Reading an antibody interface on a DUF302 protein

A phenylalanine juts from a helix of the target, a DUF302 domain-containing protein from Alphaproteobacteria, offering a greasy ring amid acidic and polar neighbours. The binder modelled against this site was an antibody Fv. All structures and binding effects described here were predicted, and none were measured.

Target sequence: MTRITTSLFATALAALVAGPSSAGDHAVLLPYKGSFDDATFAVENAIIGRGLVVDYVSHAGEMLARTAADVGSDVKLFEEADIFLFCSAALSRKVMEADPTNIAHCPYSVFVYEREGEVVIGHRTFPEGPMQEVQALLSEIATEAAE

Starting antibody: VH: EVQLVESGGGLVQPGGSLRLSCAASGFKLKNRFMNWVRQAPGKGLEWVGEIRNKMHGGTTHYAESVKGRFTISRDDSKNSLYLQMNSLKTEDTAVYYCARREQYHPYSSRRRRKSPPWGQGTTVTVSS VL: DIVMTQTPLSLSVTPGQPASISCKSSQSLLNSYGISALNWVLQKPGQSPQRLIYEASYRSSGVPDRFSGSGSGTDFTLKISRVEAEDVGVYYCMQTLEGLTFGQGTKLEIK

Numbering runs sequentially along each chain, without an antibody scheme. In the starting model, heavy-chain Arg32, Gln103 and His105 surrounded that ring, target Phe41. Heavy-chain loop CDR-H1 lay by target Tyr32, Asp37 and Asp38, while CDR-H2 reached target Asn45, Ile48 and Glu144. Each candidate was compared with the reference, meaning the best design up to that point.

Given heavy-chain Asn31Val, the antibody was predicted to bind worse. In CDR-H1, Asn31 had hydrogen-bonded to target Tyr32 and Asp38, rested against Ala42 and bonded through its backbone to Asn45. The mutant yielded no reliable pose, but valine has no polar side-chain atoms, so losing the amide's bonds was a plausible cause.

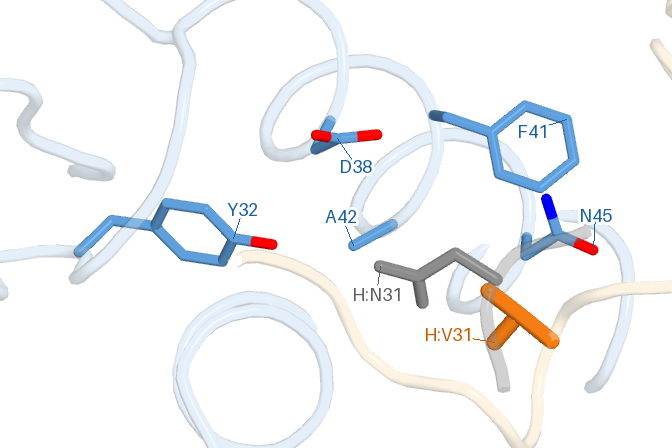
Heavy-chain Asn31Val, with the old side chain in gray, the new one in orange, and target Tyr32, Asp38, Phe41, Ala42 and Asn45 in blue. These views use one predicted model apiece and draw its polar contacts as dashes; the text goes by what most predictions agree on, which may be fewer bonds.

For heavy-chain Met55Gln + Gln103His, the computed consequence for binding was a large gain. In CDR-H2, Met55 had leaned on target Asn45 and Glu144. Gln55 stayed against Asn45, reached Gly49 and hydrogen-bonded to Glu144, and neighbouring heavy-chain His56 also met Asn45. In CDR-H3, His103 touched target Phe41 as glutamine had. An amide probably suited the target's carboxylate better than methionine did, though neither mutation was tested alone. Both were carried forward in the new reference.

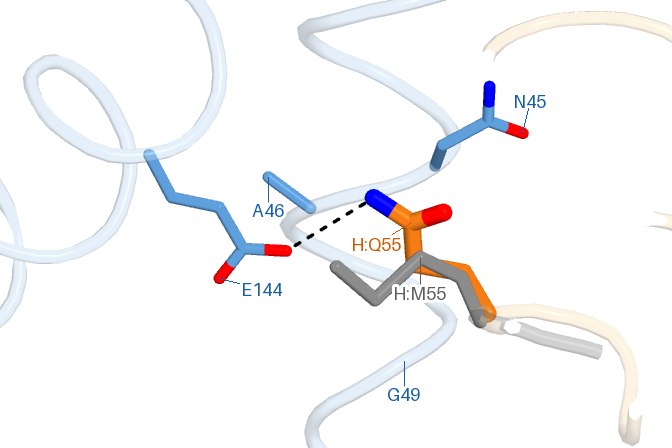
Heavy-chain Met55Gln beside target Asn45, Ala46, Gly49 and Glu144.

The heavy-chain Arg112Glu variant had lower predicted affinity than the reference. This CDR-H3 arginine had no steady partner, whereas glutamate lay against target Phe41. The pose shifted, with heavy-chain Arg111 gaining a salt bridge to target Glu62 and heavy-chain Arg32 losing its bridge to Asp37. Reversing the charge may have been unwelcome beside so acidic a helix.

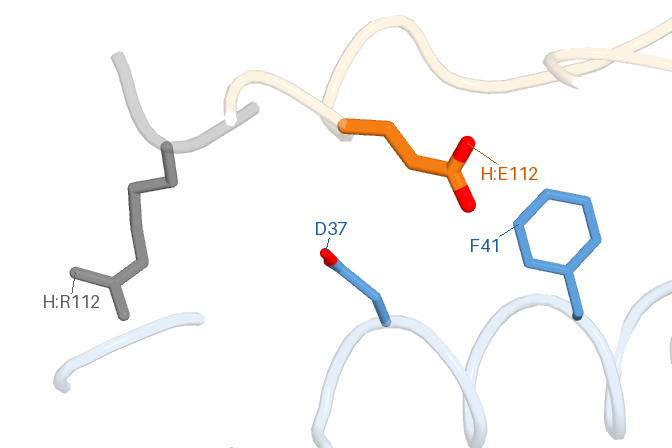
Heavy-chain Arg112Glu near target Asp37 and Phe41, with the old binder laid onto the new pose.

Next came heavy-chain His56Lys + Glu102Val, and the predicted call was sharply reduced binding. His56 had nestled against target Asn45 and Ile48, while Glu102 in CDR-H3 only grazed Phe41. The candidate could not be placed with confidence. A flexible lysine may have been a poor substitute for the flat ring, but either mutation could have caused the loss.

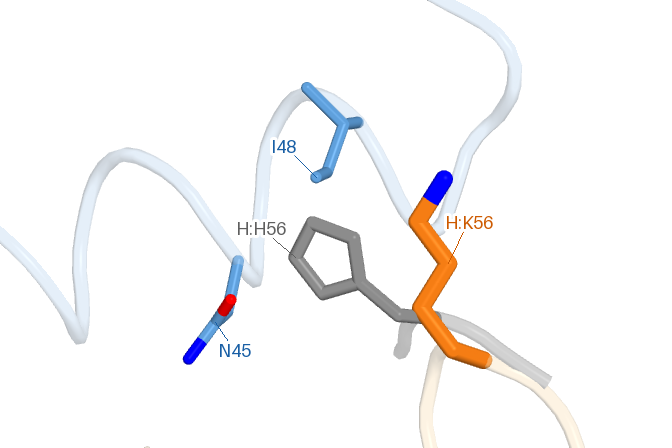
Heavy-chain His56Lys beside target Asn45 and Ile48.

Modelled affinity after heavy-chain Arg32Leu turned out far lower. Arginine had formed salt bridges with target Asp37 and Asp38 while lying against Phe41, matching the charged and greasy parts of the helix at once. No dependable pose emerged for leucine, which presumably could supply only the greasy part.

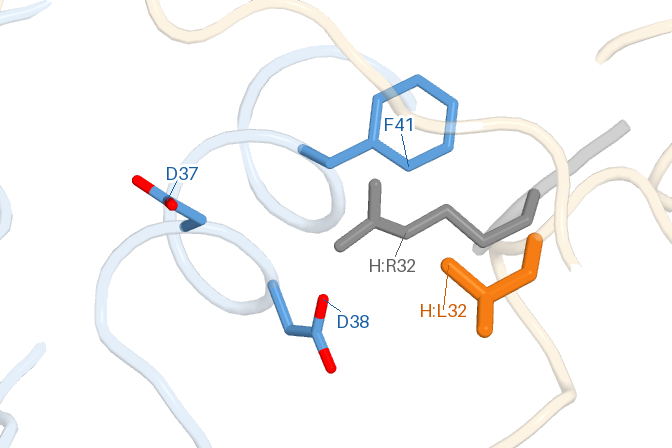
Heavy-chain Arg32Leu with target Asp37, Asp38 and Phe41.

Honestly, the heavy-chain Asn31Ile + His56Leu mutant looked like a big step backward in the predictions. Ile31 kept the backbone bond to target Asn45 and pressed against Asp38 and Phe41, but the hydrogen bonds to Tyr32 and Asp38 were gone. Leu56 covered target Asn45 and Ile48 much as histidine had. Heavy-chain Gln55 traded its contact with target Gly49 for packing against Glu144, and heavy-chain His105 reached Val57. The added packing apparently could not replace the polar bonds.

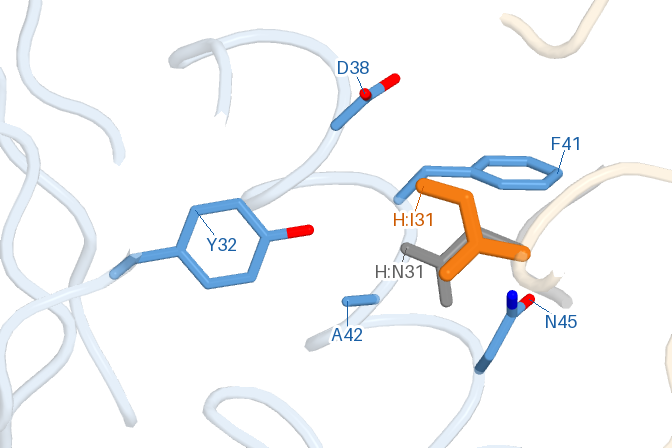
Heavy-chain Asn31Ile among target Tyr32, Asp38, Phe41, Ala42 and Asn45.

With heavy-chain Arg32Ile, the antibody was expected to bind far worse. Isoleucine still touched target Phe41, but the salt bridges at this position vanished and the pose moved. Heavy-chain Asn31 lost its bonds to target Tyr32 and Asp38, and heavy-chain Lys28 let go of Asp38 while gaining contacts at Ala146 and Glu147. A new bridge from heavy-chain Arg100 to Asp38 did not rescue the candidate. Arg32 thus seemed to help hold its whole loop in place.

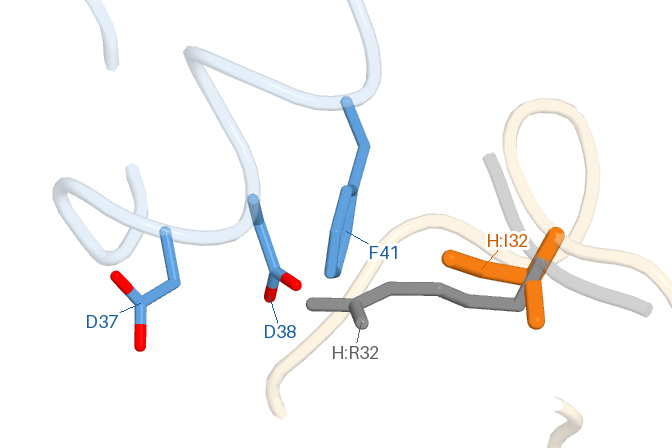
Heavy-chain Arg32Ile with target Asp37, Asp38 and Phe41.

For heavy-chain Asn31Ile alone, the computed consequence was a large loss of binding, with no trustworthy pose. This mutation was therefore damaging without His56Leu, whose own effect remained unknown. Like valine, isoleucine is branched and nonpolar, and probably left target Tyr32 and Asp38 short of a hydrogen-bonding partner.

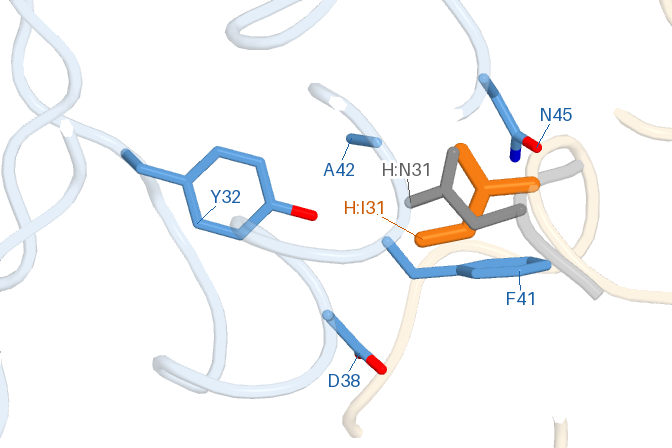
Heavy-chain Asn31Ile beside target Tyr32, Asp38, Phe41, Ala42 and Asn45.

The heavy-chain Arg112Tyr variant had about the same predicted affinity as the reference. Where arginine had no lasting contact, tyrosine hydrogen-bonded to target Asp37 and lay against it and Phe41. Heavy-chain Ser108 also bonded to target Glu62, and heavy-chain Arg111 met Phe36 and formed a salt bridge with Asp82. The contacts did not explain why this richer interface brought no gain, and the mutation was not kept.

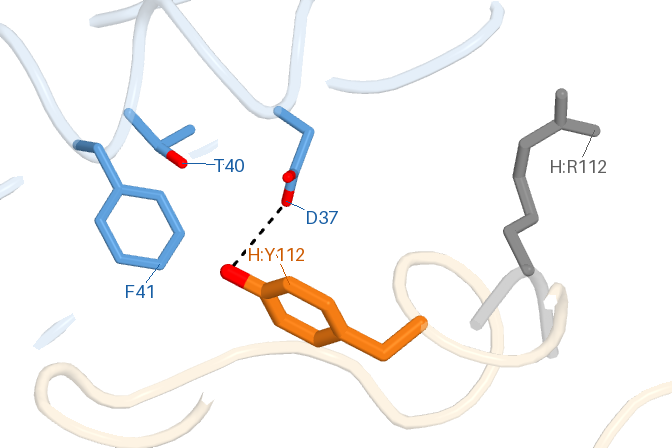
Heavy-chain Arg112Tyr near target Asp37, Thr40 and Phe41, with the old binder laid onto the new pose.

On heavy-chain His103Phe + His105Arg, the predicted call was reduced binding. Phe103 kept the contact with target Phe41. His105 had touched that ring and hydrogen-bonded to target Thr40 and Glu44; arginine retained these partners, now with a salt bridge to Glu44. Heavy-chain Pro106 gained a backbone bond to target His59, while heavy-chain His56 slipped off Asn45. That slip may have mattered, but the contacts offered no clear explanation.

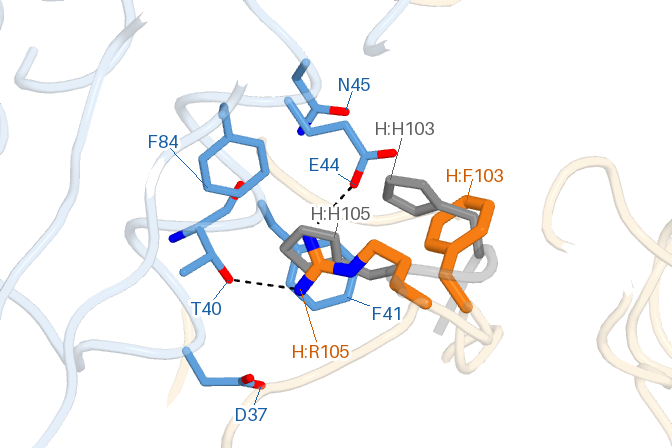
Heavy-chain His103Phe + His105Arg with target Asp37, Thr40, Phe41, Glu44, Asn45 and Phe84.

Modelled affinity following heavy-chain Asn31Phe + Arg32Tyr turned out far lower. Bulky rings replaced the amide that bonded to target Tyr32 and Asp38 and the charge that paired with Asp37 and Asp38. Lost polar bonds and crowding were both plausible, though there was no reliable pose to inspect.

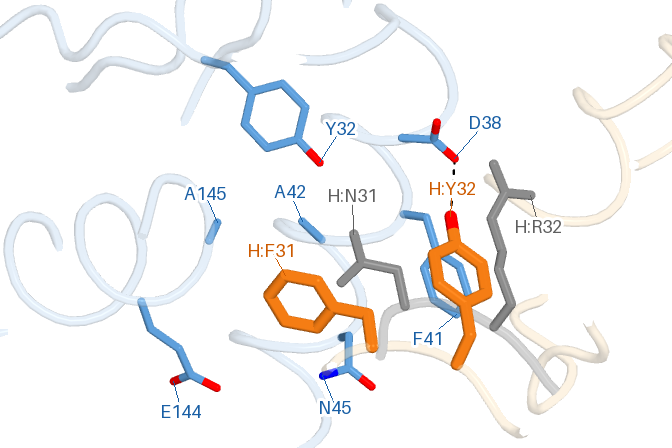
Heavy-chain Asn31Phe + Arg32Tyr near target Tyr32, Asp38, Phe41, Asn45 and Glu144.

Frankly, the heavy-chain His103Gln + His105Gly mutant looked like a wash in the predictions, and the reference stayed. Gln103 still touched target Phe41, while glycine gave up histidine's hold on Thr40, Phe41 and Glu44. The loop may have compensated, since heavy-chain Pro106 picked up target Val57 and His59, and heavy-chain Tyr107 met Phe41. Restoring Gln103 without a net cost hinted that Met55Gln drove the earlier gain, although the accompanying glycine left that uncertain.

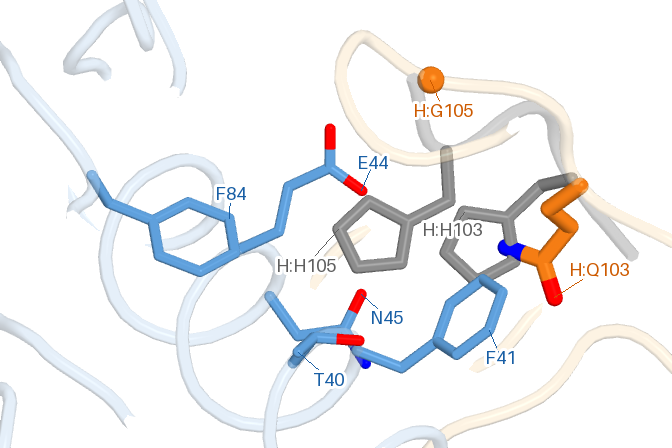
Heavy-chain His103Gln + His105Gly with target Thr40, Phe41, Glu44, Asn45 and Phe84.

Given heavy-chain Phe27Leu + Glu102Asp, the antibody was expected to bind worse. Phe27 in CDR-H1 had only brushed target Asp38, and leucine made no steady contact. Asp102 settled against target Phe41, which glutamate had merely skimmed. Heavy-chain Pro106 and Arg111 reached target Val57 and Glu80 respectively, but heavy-chain His56 again left Asn45. Phe27 might have supported the shape of its loop, though the two mutations could not be judged separately.

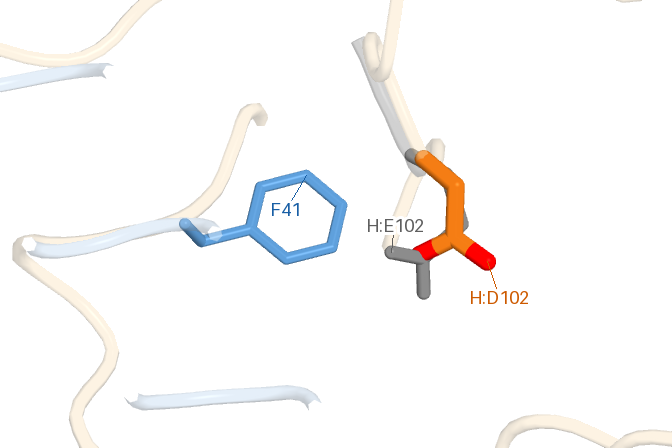
Heavy-chain Glu102Asp beside target Phe41.

For heavy-chain Lys30Arg + Arg32Lys, the computed consequence was a large loss of binding. Lys30 had hydrogen-bonded to the backbone of target Glu147, and Arg32 had engaged Asp37, Asp38 and Phe41. Both swaps preserved charge, yet no convincing pose emerged. Arginine's broad, flat guanidinium group may have been needed at position 32, although the change at position 30 could also have contributed.

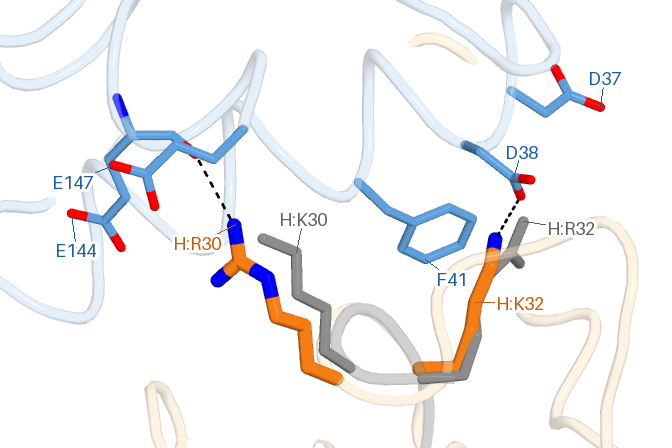
Heavy-chain Lys30Arg + Arg32Lys with target Asp37, Asp38, Phe41, Glu144 and Glu147.

The heavy-chain His105Gln variant had higher predicted affinity and became the reference. Glutamine held no steady contact where histidine had engaged target Thr40, Phe41 and Glu44, and heavy-chain Arg32 lost its bridge to Asp37. However, heavy-chain Tyr104 now reached target Phe84, and heavy-chain Arg111 lay against Glu80. The benefit was probably indirect, with the rest of CDR-H3 settling more comfortably once histidine was gone.

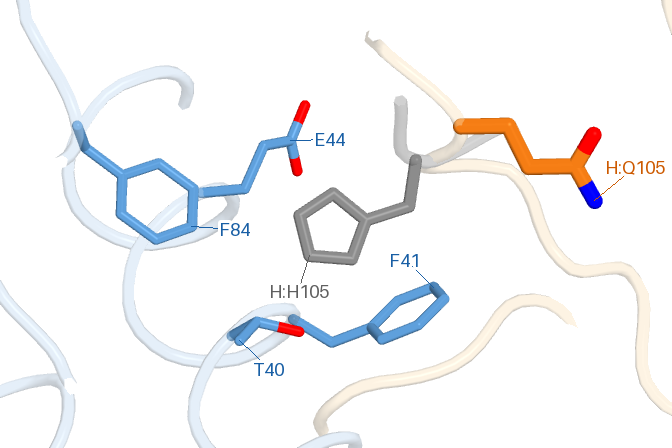
Heavy-chain His105Gln near target Thr40, Phe41, Glu44 and Phe84.

That candidate was the best overall. It carried heavy-chain Met55Gln + Gln103His + His105Gln, had an unchanged light-chain sequence, and was predicted to bind far better than the start, with a confidently modelled interface.

Final antibody: VH: EVQLVESGGGLVQPGGSLRLSCAASGFKLKNRFMNWVRQAPGKGLEWVGEIRNKQHGGTTHYAESVKGRFTISRDDSKNSLYLQMNSLKTEDTAVYYCARREHYQPYSSRRRRKSPPWGQGTTVTVSS VL: DIVMTQTPLSLSVTPGQPASISCKSSQSLLNSYGISALNWVLQKPGQSPQRLIYEASYRSSGVPDRFSGSGSGTDFTLKISRVEAEDVGVYYCMQTLEGLTFGQGTKLEIK

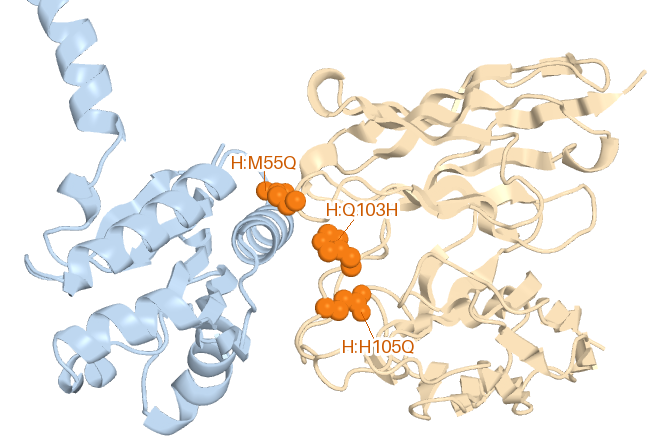
The whole final complex, with the target pale blue, the binder pale orange and the side chains changed by heavy-chain Met55Gln + Gln103His + His105Gln as orange spheres.

Above all, the predictions favored a precise polar match around target Asp38. That meant a small amide at heavy-chain position 31, bonding to target Tyr32 and Asp38, and arginine at position 32, pairing with Asp38 while covering Phe41. In CDR-H2, the favored design used polar side chains, with Asn53 and His56 bonding to target Asn45 and Gln55 to Glu144. In CDR-H3, it set Glu102, His103 and Tyr104 around target Phe41, with the tyrosine extending to Val57 and Phe84, and glutamine was preferred to histidine at heavy-chain position 105. Heavy-chain Arg111 supplied positive charge for target Glu80 and Asp82, as heavy-chain Arg113 did for Asp37.

The predictions argued against greasy side chains at heavy-chain positions 31 and 32 and an acid at position 112. They also gave little reason to chase extra contacts for their own sake: the favored antibody kept its polar anchors on target Asp38 and Asn45 while its loops closed around Phe41.